Designing a minibinder for a DnaA N-terminal domain-containing protein

The target is a DnaA N-terminal domain-containing protein from Bacteriovoracales.

Target sequence: MGYSTKQAEDRLKRSINHRLKEILNTERDNPVLKAQHSWSIVSEQLRFILGEEVHRQWFQKAKPLVLNNKILILQTHSTFAAQWINTHYQELVENLLKSQDRNLSCFFIAPKKTTRKSHFCSK

Starting binder: MSRKERLRIFGELFSEALDLLEEGEESPLEILEKVKEIFEEAGMEEDIEDFAEAFYAVYKNLKEQQ

The predicted pose of the binder on its target:
């Protein structure tokens, strides 16, 4: 039989929390280390494809943060760099990642303490 | 919603979530509850678990460095 709407919402919250606890208890892959390894390969490929100067300008200072089963998140040295790379290079980087695993994509984020519009909405 | 727009929302929200974590006023779970609401409003419910997995991995890594 069906559950009430409140009971369904409570089960969803518990399921999310249970999944998070399972992730914390499973020590198979380290997503941060996976990001570093994957990026070392892709960064070298970018250096070959784009040349040393373009690579130094945009990618040399990028820091791989995390790689799960779907997305590599990288942090750039500036807000402008994140926007430029996401606009002009994201597809290239994604294609190189897909040669490692076809399910992968990527996104470049700005460094900390930027003054940008927030999805959390200020009050 | 296009794949590119979903990716942009995911990445931008991830950056904002990291900023909140660094400010130290909210726990990772409190932040993820906010993310969940935003993803639900955006029709991105299927991305919540992937976001949470990635976010917690970064959080663990930051705590281990301290």
């Amino acid at each position: 039989m069906g559950y009430s709407t409140k009971q369904a919402e409570d089960r969803l919250k518990r399921s999310i929390n249970h999944r998070l606890k399972e992730i914390l208890n499973t020590e198979r892959d380290n997503p941060v280390l996976k990001a570093q390894h994957s990026w070392s390969i892709v960064s070298e490929q970018l250096r070959f494809i784009l040349g040393e100067e373009v690579h130094r300008q945009w990618f040399q200072k990028a820091k791989p943060l995390v790689l799960n089963n779907k997305i590599l998140i990288l942090q750039t040295h500036s807000t402008f760099a994140a926007q430029w790379i996401n606009t002009h290079y994201q597809e290239l980087v994604e294609n190189l990642l897909k040669s490692q695993d076809r399910n992968l994509s990527c996104f470049f984020i700005a460094p900390k303490k930027t003054t940008r519009k927030s999805h959390f909405c200020s009050k | 919603m296009s794949r590119k727009e979903r990716l942009r929302i995911f990445g931008e929200l991830f950056s904002e979530a990291l900023d909140l974590l660094e400010e130290g006023e909210e726990s990772p779970l409190e932040i993820l509850e906010k993310v969940k609401e935003i993803f639900e409003e955006a029709g991105m419910e299927e991305d919540i678990e992937d976001f949470a997995e990635a976010f917690y991995a970064v959080y663990k890594n930051l705590k281990e460095q301290q």

All structures and binding outcomes here are computed estimates, and none has been measured.

Does S15Q/A54M improve binding to the target? The binder's S15 rests against the target's I109, and its A54 against the target's V66.

Prediction: Yes, and this becomes the current lead. Q15 adds a hydrogen bond to the backbone of the target's A110, while M54 extends to the target's N68 and I71. The longer side chains probably fill more of the interface, though either could be responsible.

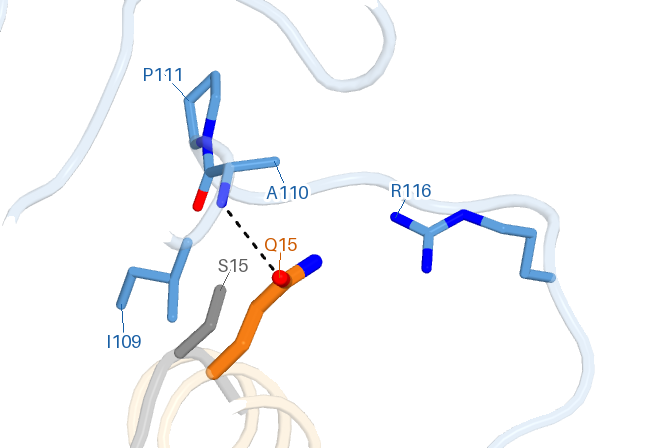
S15Q near the target's I109, A110, P111 and R116, with the old side chain gray, the new one orange and target residues blue. The close-ups each come from a single predicted structure, whose polar contacts are dashed; the text counts only contacts that most of the models share.

Does F14A/V58L weaken binding? The binder's F14 lies against the target's V66 and I73, and its V58 also meets V66.

Prediction: Yes, greatly, so the lead stays. L58 adds the target's L65, but A14 makes no lasting contact. Removing a large ring from a hydrophobic patch is the likelier cause.

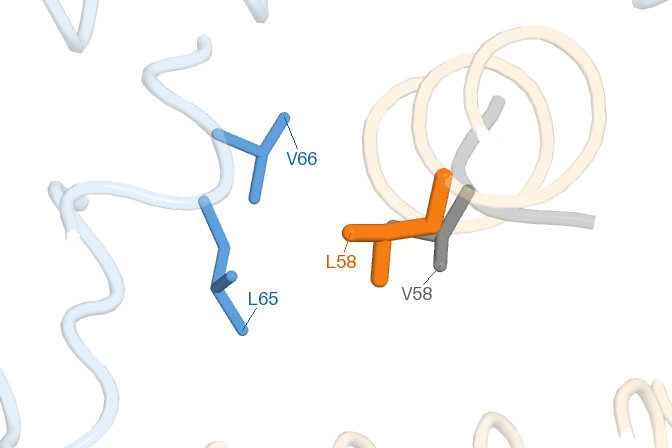
V58L beside the target's L65 and V66.

Is binding lost with K60R? The binder's K60 touches the target's L24.

Prediction: No, it's preserved, and the lead is unchanged. R60 keeps the charge but lets go of L24, suggesting that this contact matters little.

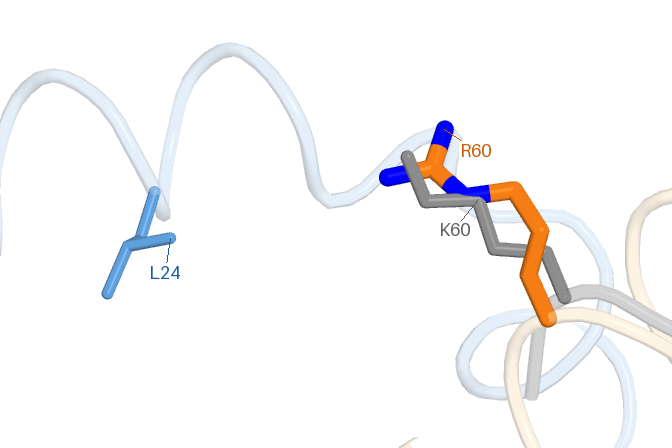
K60R near the target's L24.

Does F14E/K36V/E49N/V58R give better affinity than the current lead has? The binder's F14 and V58 share the target's V66, its E49 grazes the target's S15, and its K36 has no regular partner.

Prediction: No, far poorer affinity, and the changes are dropped. No reliable bound arrangement emerges. Burying charge is costly, so placing E14 and R58 on a hydrophobic surface is a plausible cause.

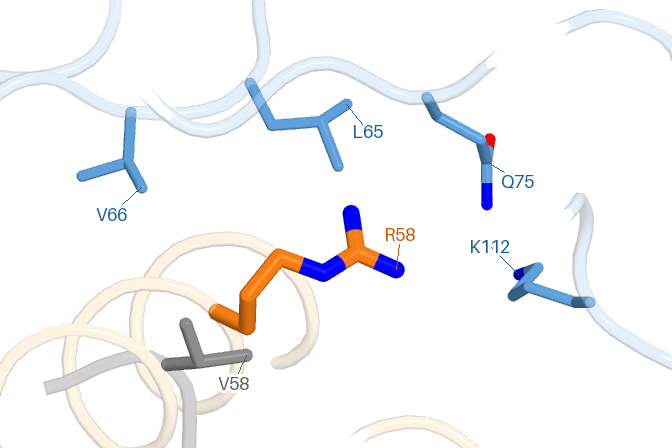
V58R with the target's L65, V66, Q75 and K112.

Does K4R/Q15S/K34E/E64A improve binding? The binder's K4 forms a salt bridge with the target's E91, Q15 bonds to the target's A110, K34 touches the target's F120, and E64 is free.

Prediction: No, it's roughly neutral, and the lead stands. R4 hydrogen-bonds to the target's Q90, S15 keeps only the target's I109, and E34 and A64 have no partners. The A110 bond may be dispensable, unless another change compensates.

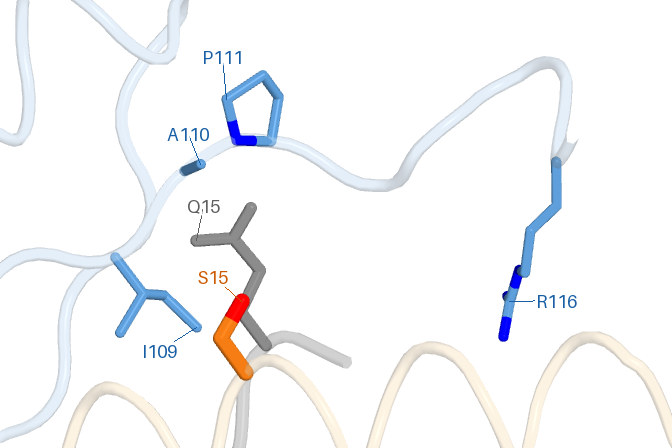
Q15S near the target's I109, A110, P111 and R116.

Does L18I/E33L weaken binding? The binder's L18 brushes the target's L65 and I109, while its E33 makes no consistent contact.

Prediction: Yes, severely, and neither change is kept. I18 loses its light contacts, and L33 meets the target's L12 and K13. Isoleucine branches close to the backbone and may fit this helix position poorly, but the contacts hardly explain so large a drop.

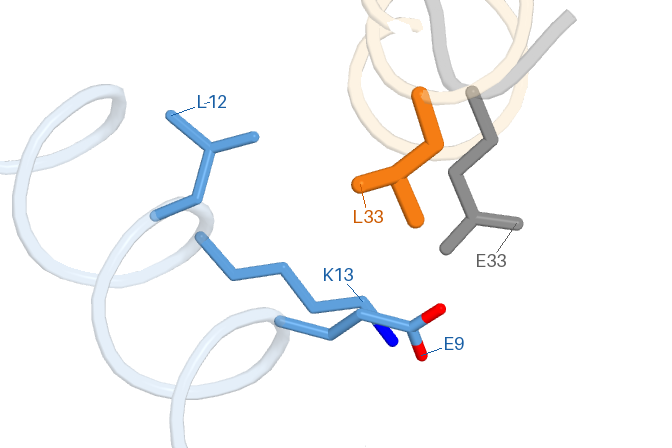
E33L near the target's E9, L12 and K13.

Is binding lost with N61Y? The binder's N61 sits against the target's V32.

Prediction: No, it's preserved, though the change is not adopted here. Y61 touches the same valine, so the ring alone seems to add little.

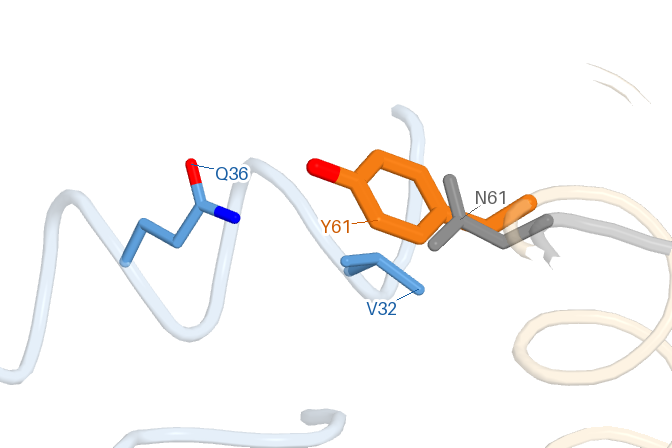
N61Y beside the target's V32 and Q36.

Does D19Q/E26L/E45G/N61Y give better affinity than the current lead has? The binder's D19 touches the target's K112 and its N61 the target's V32, while E26 and E45 have no stable partners.

Prediction: Yes, better affinity, and all four changes carry forward. Q19 skims the target's K112 and K113, Y61 stays on V32, and L26 and G45 remain uninvolved. The binder's E22 now leans on K112. N61Y alone was neutral, so the other changes probably contribute, but the contacts do not show how.

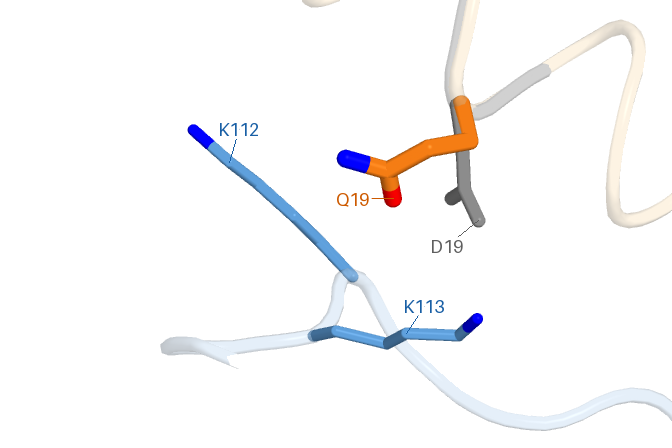
D19Q near the target's K112 and K113.

Does G11T/Q15M improve binding? The binder's G11 lies just within reach of the target's I73, F107 and I109, and its Q15 bonds to the backbone of the target's A110.

Prediction: No, it makes binding much worse, and the lead holds. The model finds no convincing complex. Methionine cannot supply glutamine's hydrogen bond, but an earlier variant tolerated that loss. Suspicion therefore falls on threonine, which may crowd a spot where glycine lets the helix approach closely.

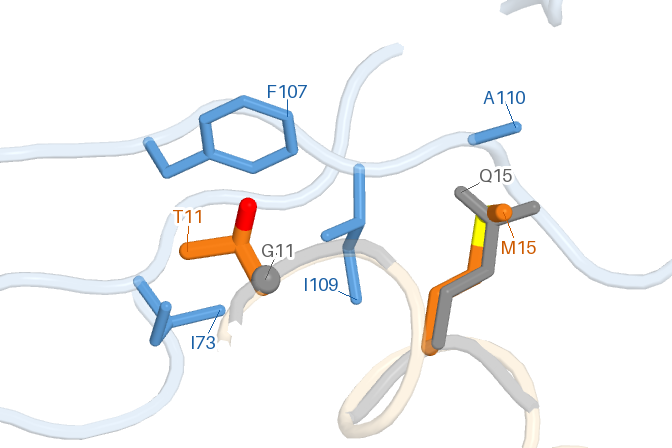
G11T and Q15M superimposed on the earlier complex, with the target's I73, F107, I109 and A110.

Does E22W/D50Y/A57I/Y61L weaken binding? The binder's E22 and D50 form salt bridges with the target's K112 and K70, while its A57 and Y61 touch the target's P31 and V32.

Prediction: Yes, sharply, so these are set aside. W22 and Y50 still touch the lysines but cannot pair with their charges. I57 adds the target's L20 and V66, L61 keeps V32, and the binder's F14 leaves V66. Lost charge pairing and crowding at position 57 could both contribute.

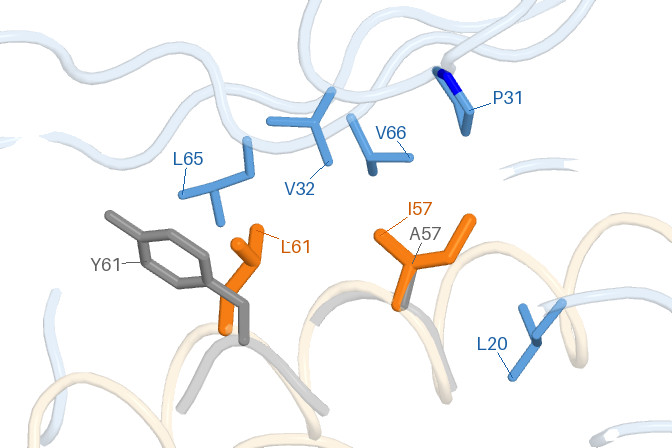
A57I and Y61L with the target's L20, P31, V32, L65 and V66.

Is binding lost with R3M/L18I? The binder's R3 makes a salt bridge with the target's E94, and its L18 lightly touches the target's L65 and I109.

Prediction: Yes, binding declines steeply, and the lead remains. Neither new residue holds a contact, and the binder shifts on the target. The missing salt bridge may matter, but L18I has now appeared in two large losses, which casts suspicion on it too.

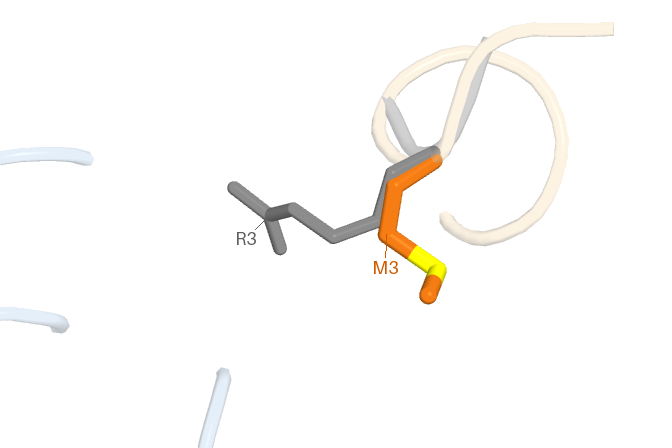
R3M, with no target residue near enough to be drawn.

Does R8M/M54D give better affinity than the current lead has? The binder's R8 lies on the target's F107, and its M54 spans the target's V66, N68 and I71.

Prediction: No, far poorer affinity, and both are discarded. No dependable binding position is found. A short, charged aspartate is probably ill suited to the valine and isoleucine, though losing arginine from the aromatic ring may also hurt.

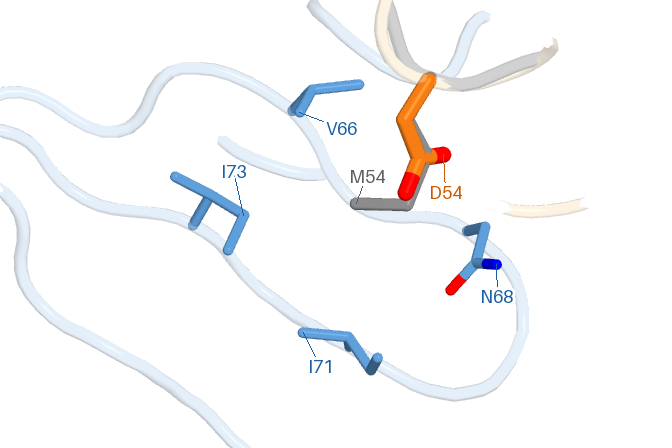
M54D superimposed on the earlier complex, with the target's V66, N68, I71 and I73.

Does M54I improve binding? The binder's M54 again starts out against the target's V66, N68 and I71.

Prediction: No, it makes binding much worse, so methionine stays. I54 keeps V66 and N68 but misses I71. This single change suggests that being hydrophobic is not enough, and that methionine's length and flexibility matter.

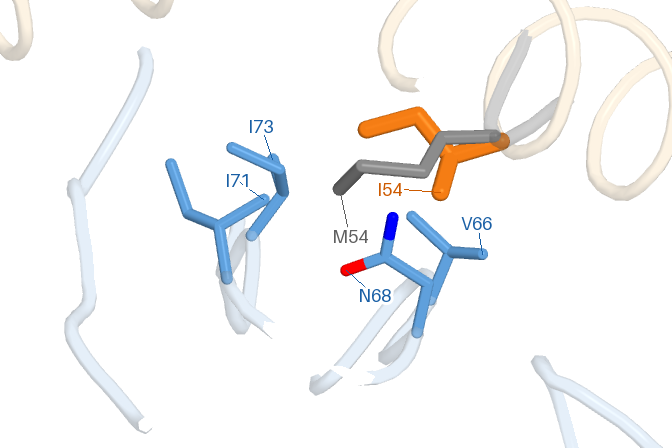
M54I among the target's V66, N68, I71 and I73.

Does L62E weaken binding? The binder's L62 has no persistent contact with the target.

Prediction: No, it strengthens it, and this becomes the current lead. E62 forms a salt bridge with the target's K112. The gain likely comes from replacing an idle hydrophobic side chain with a complementary charge.

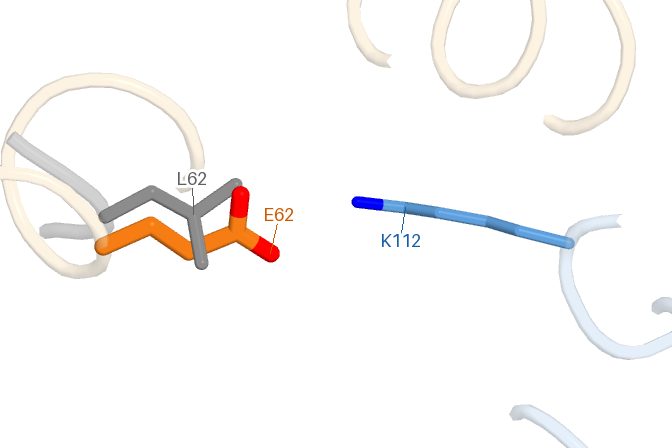
L62E beside the target's K112.

Is binding lost with E22Q/Y61F? The binder's E22 also pairs with the target's K112, and in this lead its Y61 both touches the target's V32 and hydrogen-bonds to the target's Q36.

Prediction: No, it's preserved, and the lead is retained. Q22 trades the salt bridge for a hydrogen bond to the backbone of the target's K113, while F61 keeps only V32. The tyrosine hydroxyl seems optional, and the binder's E62 may be enough to satisfy K112.

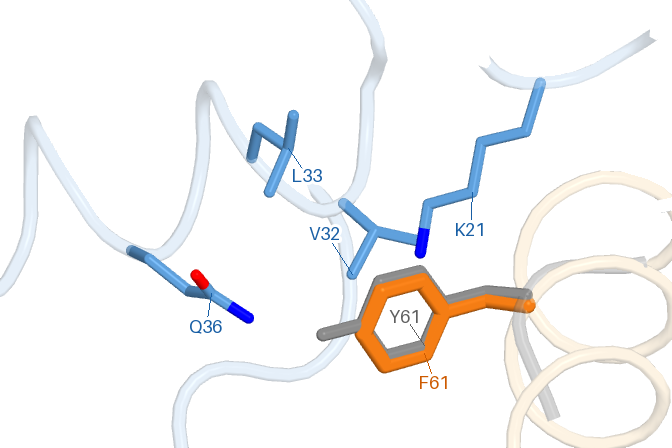
Y61F with the target's K21, V32, L33 and Q36.

Does A57L/Y61L give better affinity than the current lead has? The binder's A57 meets the target's P31, and its Y61 the target's V32 and Q36.

Prediction: No, poorer affinity, and the lead stays. The leucines keep P31 and V32, but the Q36 bond disappears. Since the phenylalanine variant managed without that bond, extra bulk at 57 or leucine's shape at 61 is the likelier cause.

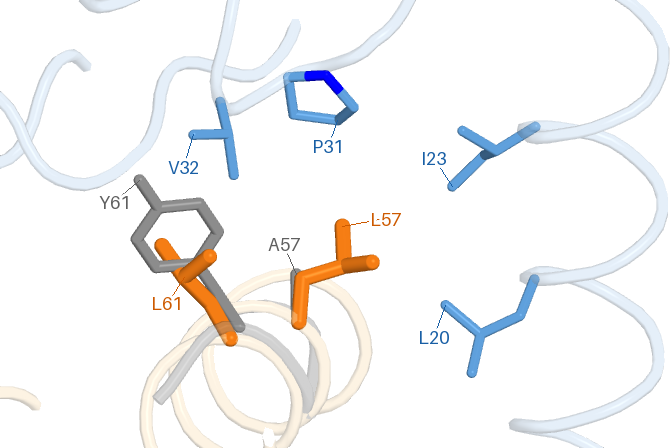
A57L and Y61L near the target's L20, I23, P31 and V32.

The best design overall is the lead reached with L62E. It carries S15Q/D19Q/E26L/E45G/A54M/N61Y/L62E, has a confidently modelled interface, and is predicted to bind far better than the starting binder.

Final binder: MSRKERLRIFGELFQEALQLLEEGELSPLEILEKVKEIFEEAGMGEDIEDFAEMFYAVYKYEKEQQ

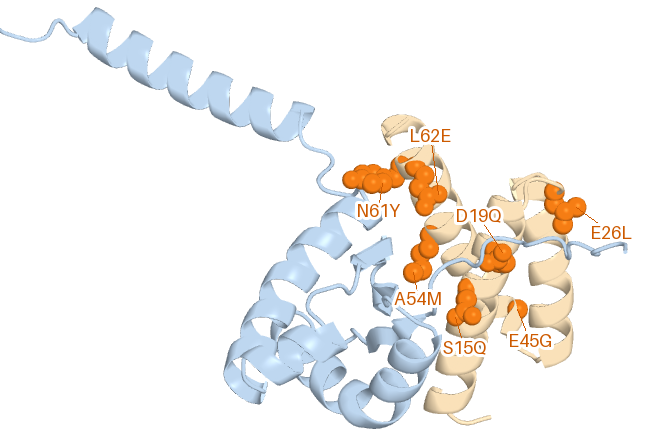
The final complex, with the target pale blue, the binder pale orange and side chains that differ from the start as orange spheres.

What does this target want from a binder? The predictions favor hydrophobic side chains from the first and third helices covering the target's V66, I71, I73 and F107. On the binder, that means an aromatic F14, a long, flexible M54 and a nonpolar V58, supported by L7 and F10. They also favor keeping G11 and A57 small and leaving L18 as leucine, although those positions were only changed in combination.

Around that core, the predictions favor complementary charges, most clearly the binder's E62 against the target's K112. The binder's D50 and R3 likewise pair with the target's K70 and E94, and its R8 covers the target's F107. Binder positions 15, 22, 60 and 61 appear more forgiving. The things to avoid are charge on the hydrophobic patch, isoleucine at 54 and probably at 18, and added bulk where the helices lie close to the target.